The target is a tail fiber assembly protein from Enterobacteriaceae.

Target sequence: MKAPGDYPENTTPLAPATPFDKWNGSAWVTDENKLKAANIAENEFRKAQLRAQADSEIAWRQYAVDKGKATEEEADALIEWQDYRLDLMRVDTINPVWPTPPVSQTS

Starting minibinder sequence: SSKEAEKFLFKAYKEKEKYADDPEKLKKLAKALKKYMKKNKKLSKDNKTIFKALIDPVEVQIEYLESLEAAKAAQ

Structure prediction before any mutation:
Amino acid sequence: MKAPGDYPENTTPLAPATPFDKWNGSAWVTDENKLKAANIAENEFRKAQLRAQADSEIAWRQYAVDKGKATEEEADALIEWQDYRLDLMRVDTINPVWPTPPVSQTS
Amino acid sequence: SSKEAEKFLFKAYKEKEKYADDPEKLKKLAKALKKYMKKNKKLSKDNKTIFKALIDPVEVQIEYLESLEAAKAAQ
Repeated sequence: MKAPGDYPENTTPLAPATPFDKWNGSAWVTDENKLKAANIAENEFRKAQLRAQADSEIAWRQYAVDKGKATEEEADALIEWQDYRLDLMRVDTINPVWPTPPVSQTS
Repeated sequence: SSKEAEKFLFKAYKEKEKYADDPEKLKKLAKALKKYMKKNKKLSKDNKTIFKALIDPVEVQIEYLESLEAAKAAQ
């Protein structure tokens, strides 16, 4: 339950423009800490998604290499995906510099 | 397992986007994420970080939607 005094005294209640706004006594303004935390959280999730993709690309190619069933292109791509995953794990989610994933050779 | 936790997180992220305007479903999602963490005490440090990184924006979105409703009700 929200208290009756949550809105500005001298105006009709105004809605925040974004989830990252705070009321400063006169206007809704961006809460920079909230925005920074949200950006870091999005970067953490993106890193996890990209890592999971890289793990998948590595796993099936590693299996193919281990069984002697890999094409030359699959074996080469395995190394590229492994290098990419290494770079990815080192990404700073506060100030990310994202590595470029290997490209599909059939594109 | 770590792979099961990642699968749960990826599904939860899709639900966050799907239910972006539905505060009741977002509340259920936040509860589900917190319950999973509570029941899975052996989550890796990386997975715990990602769980918290998803819970916080969901709760921020709920607060935002409730603020929009409160502003409409006051007019």

Every structure and every effect on binding described here is computed rather than measured.

The first variant, E24S, changes a glutamate on the binder's second helix that has no lasting contact with the target. Is predicted binding preserved, improved or reduced?

Result: Preserved. Ser24 also stays clear of the target, which probably explains why dropping the charge matters little. Elsewhere, binder Tyr13 stops packing against target Glu42, at no evident cost. The starting design remains the running best.

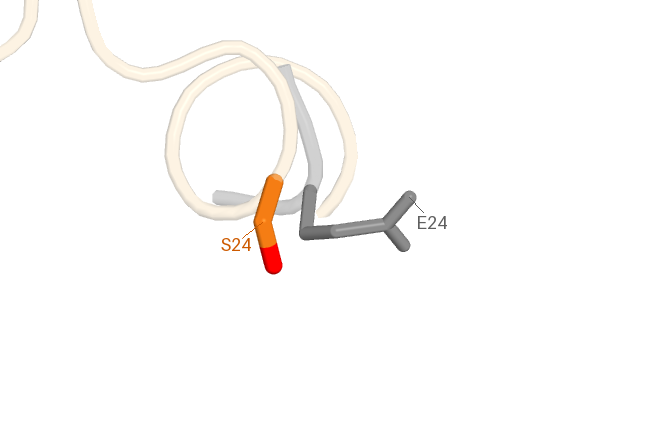
E24S, with the old side chain in gray and the new one in orange; target residues, blue in these close-ups, are too distant to appear here. Throughout, dashed lines are the polar contacts of just the one model drawn; the text goes by what most predictions agree on, which may be fewer bonds.

Binder Leu68, on the third helix, only grazes target Ala15 and Pro16. Does L68F strengthen predicted binding?

Result: No, predicted binding gets much weaker. The variant cannot be placed reliably on the target, so there are no new contacts to inspect. The rigid ring may not fit beside this target loop. Leu68 stays.

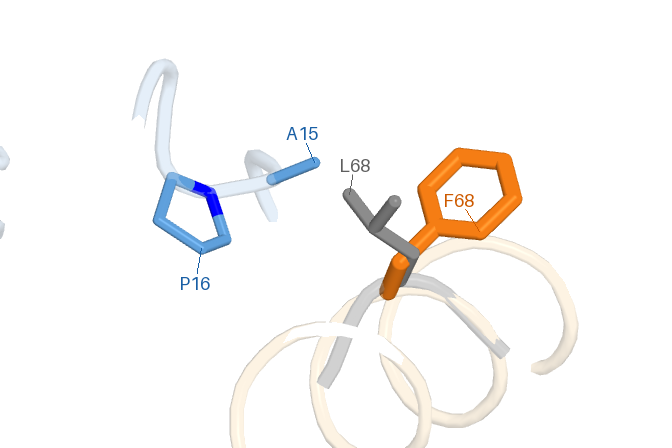
L68F laid onto the earlier design's pose, beside target Ala15 and Pro16.

Y13F removes the hydroxyl from Tyr13, on the binder's first helix, which hydrogen bonds to target Glu42 and rests against both Glu42 and Phe45. Is that good or bad news for predicted binding?

Result: Bad news, as predicted binding suffers badly. No trustworthy pose emerges. Phenylalanine keeps the ring but cannot donate a side-chain hydrogen bond, suggesting that the polar link to Glu42 matters. The mutation is dropped.

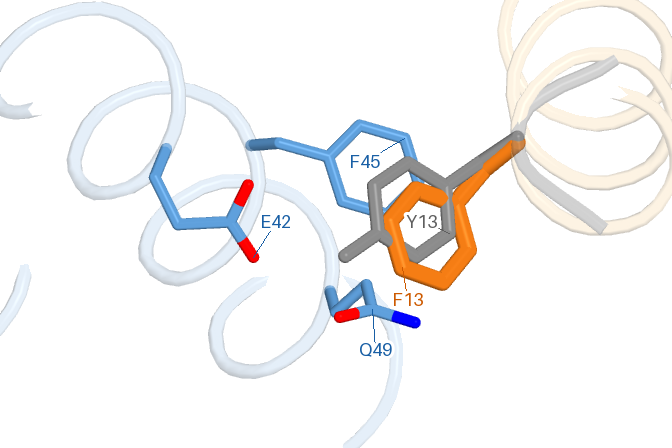
Y13F laid onto the earlier design's pose, with target Glu42, Phe45 and Gln49.

Ala53, on the binder's third helix, tucks against Ala41 and Glu44 on a target helix. How does the A53W variant compare with the running best?

Result: It is predicted to bind far more weakly. Its position on the target becomes uncertain. A likely explanation is that the helices approach closely here, leaving room for a methyl group but not for tryptophan's fused rings. Ala53 stays.

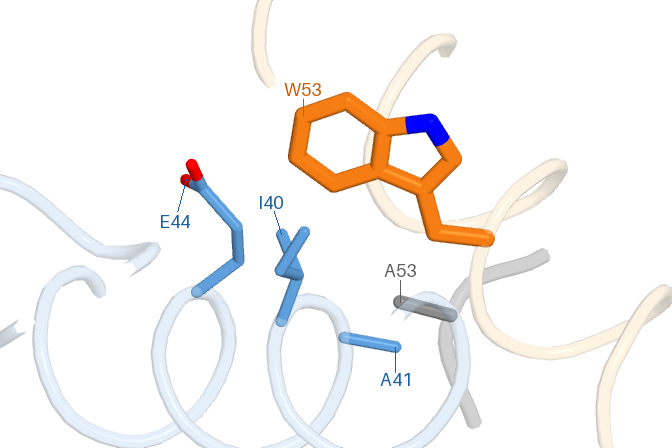
A53W near target Ile40, Ala41 and Glu44.

I50L swaps an isoleucine for its isomer on the binder's third helix, where Ile50 leans on target Phe45. Is modelled binding preserved, improved or reduced?

Result: Improved, by a large margin. Leu50 keeps Phe45 and also reaches target Glu44 and Ala48, while binder Ala53 gains contact with Phe45. Leucine branches farther from the backbone than isoleucine, which seems to spread its nonpolar surface better over this patch. It also generally sits more comfortably in a helix. This variant becomes the running best.

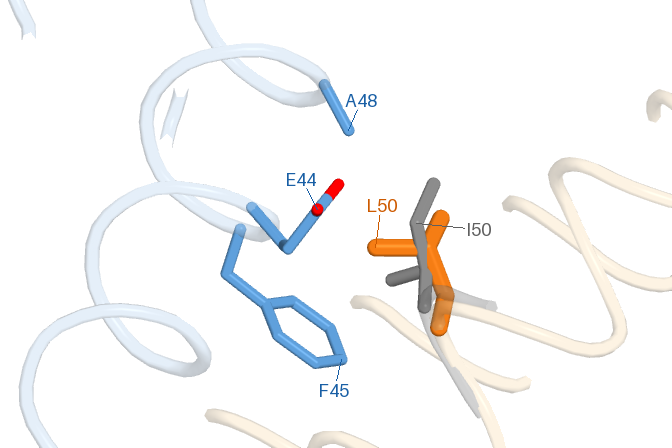
I50L with target Glu44, Phe45 and Ala48.

Farther along the same binder helix, Pro57 just brushes target Ala41. Does P57L strengthen predicted binding?

Result: Yes, predicted binding strengthens. Leu57 lies against target Ala38, Ala41 and Glu42. Some packing is lost elsewhere: binder Phe10 and Ala53 let go of target Phe45, and binder Thr49 of target Glu44. The gain could reflect better coverage of the target's alanines, the return of a helical backbone hydrogen bond that proline cannot make, or both. P57L joins I50L in the running best.

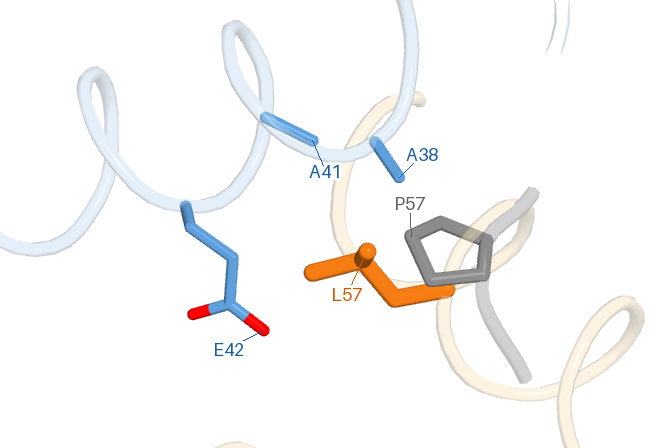
P57L with target Ala38, Ala41 and Glu42.

E63N takes the charge off Glu63, a third-helix binder residue that forms a salt bridge with target Lys34. Is that good or bad news for computed binding?

Result: Neither, as computed binding hardly moves. Asn63 has no steady partner on the target, so the bridge appears dispensable. Exposed charge pairs often add little because water solvates the separate charges well. The running best keeps Glu63.

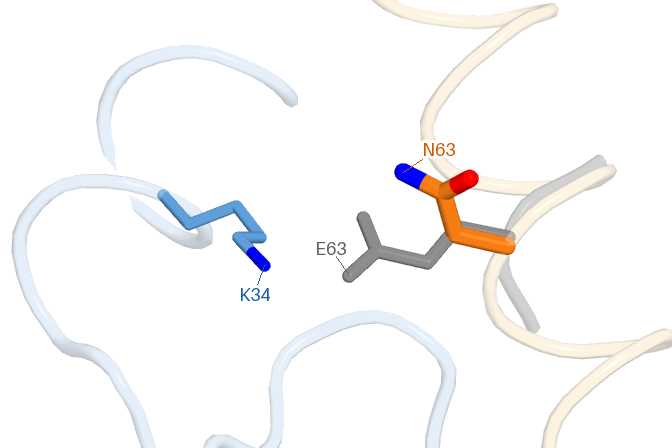
E63N beside target Lys34.

Gln75 sits in a loop at the very end of the binder, with no persistent target contact. How does the Q75R variant compare with the running best?

Result: It is expected to bind about as well. Arg75 does not settle against the target either, perhaps because the chain end is too mobile. The mutation is not carried forward.

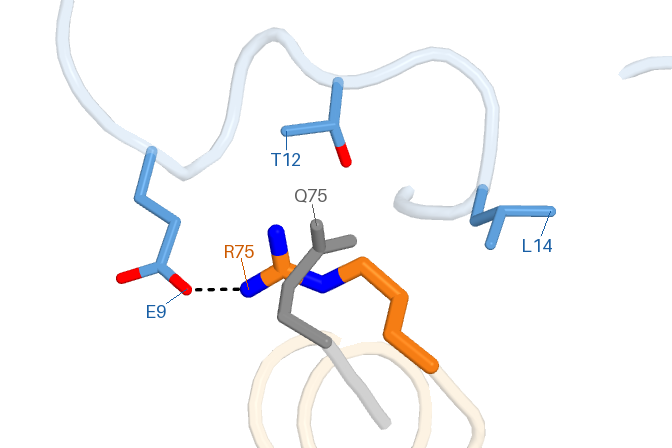
Q75R with target Glu9, Thr12 and Leu14.

On the binder's first helix, Phe10 covers target Ala48, Gln49 and Ala52. Is predicted binding preserved, improved or reduced after F10L?

Result: Reduced. Leu10 holds on to Ala48 and Gln49 but misses Ala52. Binder Leu50, Leu57 and Ala71 also lose contact with target Ala48, Glu42 and Leu14, respectively. Leucine is still hydrophobic, so the reach and flat face of the ring are probably what help seat the binder. Phe10 stays.

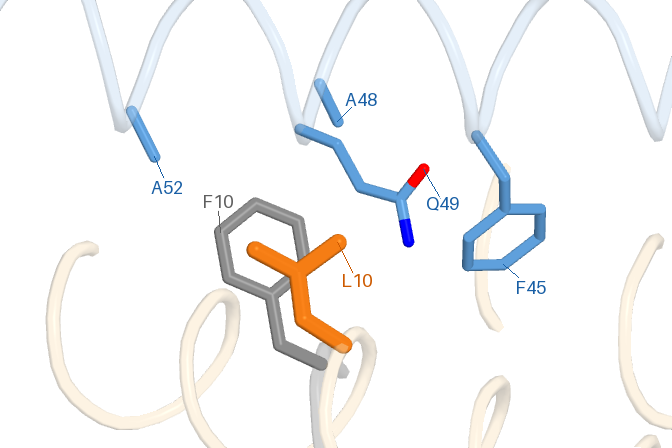
F10L with target Phe45, Ala48, Gln49 and Ala52.

Y64A trims Tyr64, on the binder's third helix, to a methyl group. The tyrosine lies along Pro16, Thr18 and Pro19 in a target loop. Does the mutation strengthen modelled binding?

Result: No, modelled binding gets far weaker. Ala64 touches only Pro19. Binder Ser67 also parts from target Pro16, and binder Ala71 from target Leu14 and Ala15. Aromatic rings pack well against prolines, and this one plausibly anchors the end of the helix to the loop. Tyr64 is retained.

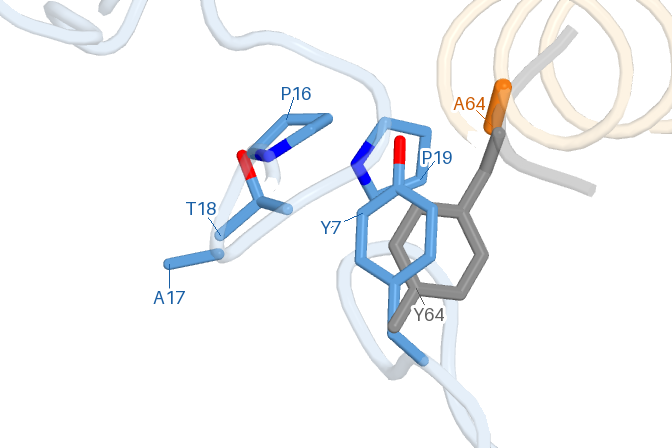
Y64A with target Tyr7, Pro16, Ala17, Thr18 and Pro19.

L50A shortens binder Leu50, which sits against target Glu44, Phe45 and Ala48. Is that good or bad news for predicted binding?

Result: Bad news, with a steep fall in predicted binding. Ala50 makes only glancing contact with Ala48, and the binder shifts on the target. A salt bridge appears between binder Asp46 and target Arg51 but does not make up the loss. Taken with the isoleucine comparison, this suggests that position 50 needs both enough bulk and a fitting shape. Leu50 stays.

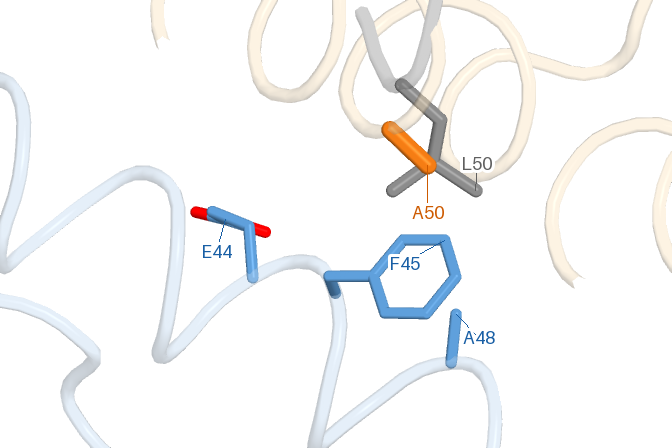
L50A with target Glu44, Phe45 and Ala48.

Asp56, on the binder's third helix, makes no consistent contact with the target. How does the D56F variant compare with the running best?

Result: It is predicted to bind more tightly. Phe56 settles onto target Ala37 and Ala38. Their short side chains offer a shallow nonpolar surface, which a broad ring can presumably cover where a short, charged aspartate cannot. The running best now carries D56F along with I50L and P57L.

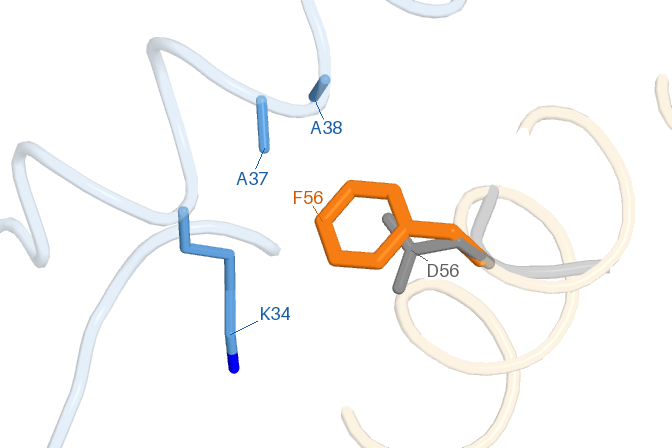
D56F with target Lys34, Ala37 and Ala38.

Y13K puts a lysine in place of binder Tyr13, which still hydrogen bonds to target Glu42 and packs against Glu42 and Phe45. Is computed binding preserved, improved or reduced?

Result: Preserved. Lys13 forms a salt bridge with Glu42 and keeps contact with Phe45. Meanwhile, binder Lys16 gives up its own bridge to Glu42, and binder Leu68 leaves target Pro16. Set beside Y13F, although that was made in an earlier design, the outcome suggests that a polar partner for Glu42 matters more here than an aromatic ring. The running best keeps Tyr13.

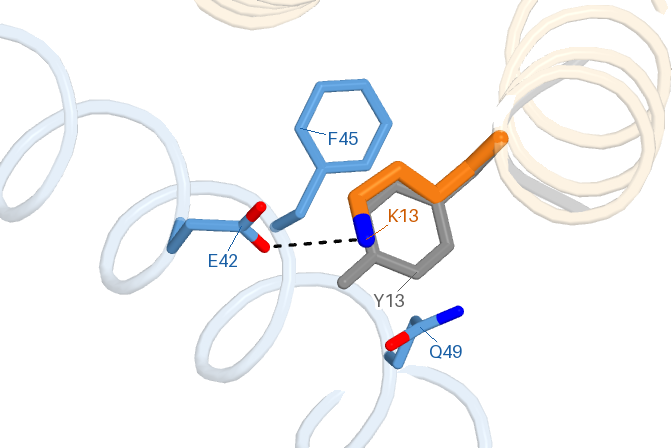
Y13K with target Glu42, Phe45 and Gln49.

Ser67, toward the end of the binder's third helix, touches target Pro16. Does S67N strengthen predicted binding?

Result: No, predicted binding stays about the same. Asn67 keeps Pro16 and extends to Trp28 on a target strand. The contacts alone do not explain why the added reach brings no benefit. Ser67 stays.

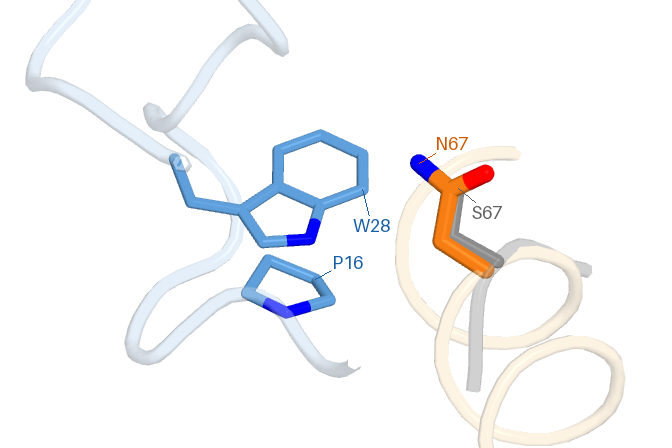
S67N with target Pro16 and Trp28.

Y64N exchanges the ring of binder Tyr64, which rests on target Pro16, Thr18 and Pro19, for a small amide. Is that good or bad news for modelled binding?

Result: Bad news, as modelled binding drops. Asn64 retains only Pro19, while binder Val60 loses target Pro19 and binder Ser67 loses target Pro16. Neither alanine nor polar asparagine stands in for tyrosine, which points to its broad surface as the useful feature. The mutation is dropped.

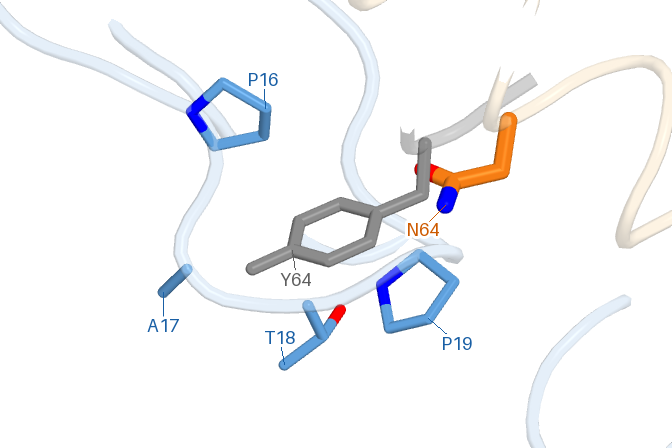
Y64N with target Pro16, Ala17, Thr18 and Pro19.

Binder Leu57 nestles against target Ala38, Ala41 and Glu42. How does the L57R variant compare with the running best?

Result: It is expected to bind more weakly. Yet Arg57 keeps both alanines, reaches target Phe20 and forms a salt bridge with Glu42, so the contacts do not account for the decline. One possibility is that burying a charge in this largely nonpolar patch costs more than the bridge returns. Leu57 stays.

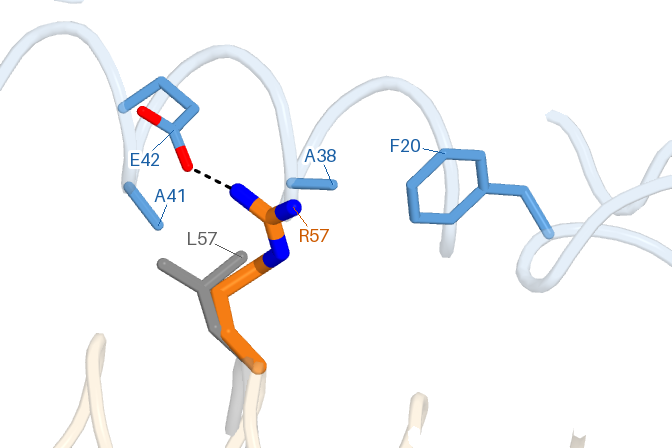
L57R with target Phe20, Ala38, Ala41 and Glu42.

F56A removes the ring of binder Phe56, which lies over target Ala37 and Ala38. Is predicted binding preserved, improved or reduced?

Result: Reduced. Like the original aspartate, Ala56 has no stable contact with the target. The benefit of D56F therefore seems to come from the ring's packing, beyond simply removing a negative charge. Phe56 is retained.

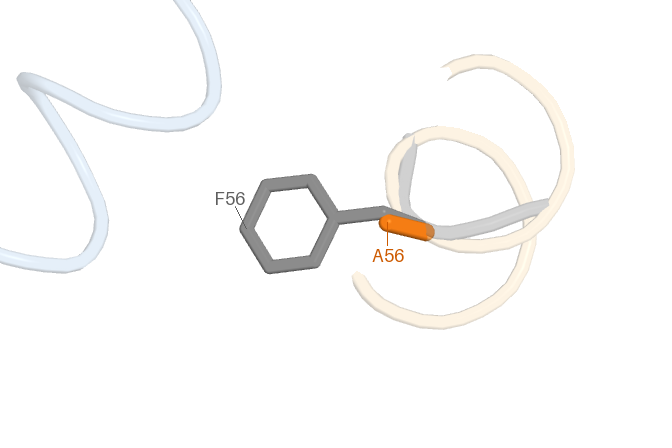
F56A, with the old binder laid onto the new pose and no target residue near enough to draw.

The best design overall combines I50L, D56F and P57L, all on the third helix. It has a confidently modelled interface and is predicted to bind far better than the starting design.

Final sequence: SSKEAEKFLFKAYKEKEKYADDPEKLKKLAKALKKYMKKNKKLSKDNKTLFKALIFLVEVQIEYLESLEAAKAAQ

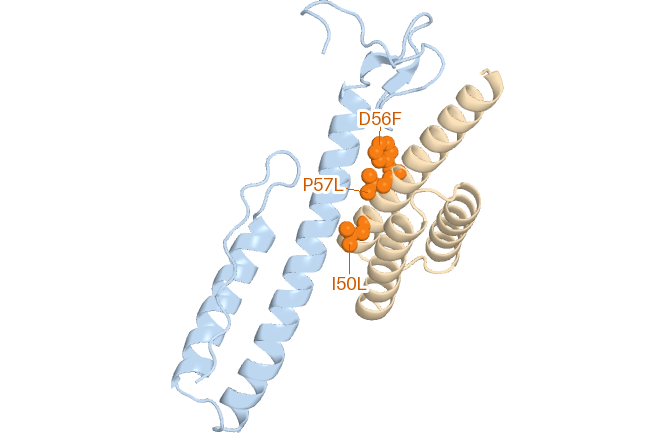
The whole final complex, with the target in pale blue, the binder in pale orange and the side chains that differ from the start as orange spheres.

For this target, the predictions favor well-fitted nonpolar side chains along the helical face running from Ala37 to Ala52. On the binder, that means leucine at 50 against target Phe45 and its neighbors, leucine at 57 against Ala38 and Ala41, and phenylalanine at 56 and 10 to cover the alanines at either end. The target's proline-rich loop favors a broad ring at binder position 64, supplied here by tyrosine.

Polar contacts appear to count selectively. Binder position 13 does best with a side chain that can pair with target Glu42 while touching Phe45, as tyrosine and lysine do. The salt bridge from binder Glu63 looks optional, and the mutations tried at binder positions 24, 67 and 75 make little predicted difference.

The predictions argue against shrinking binder positions 10, 50, 56 or 64, losing the polar group at 13, or putting proline or arginine at 57. They also disfavor tryptophan at 53 and phenylalanine at 68, suggesting that extra bulk helps only where the target leaves room for it.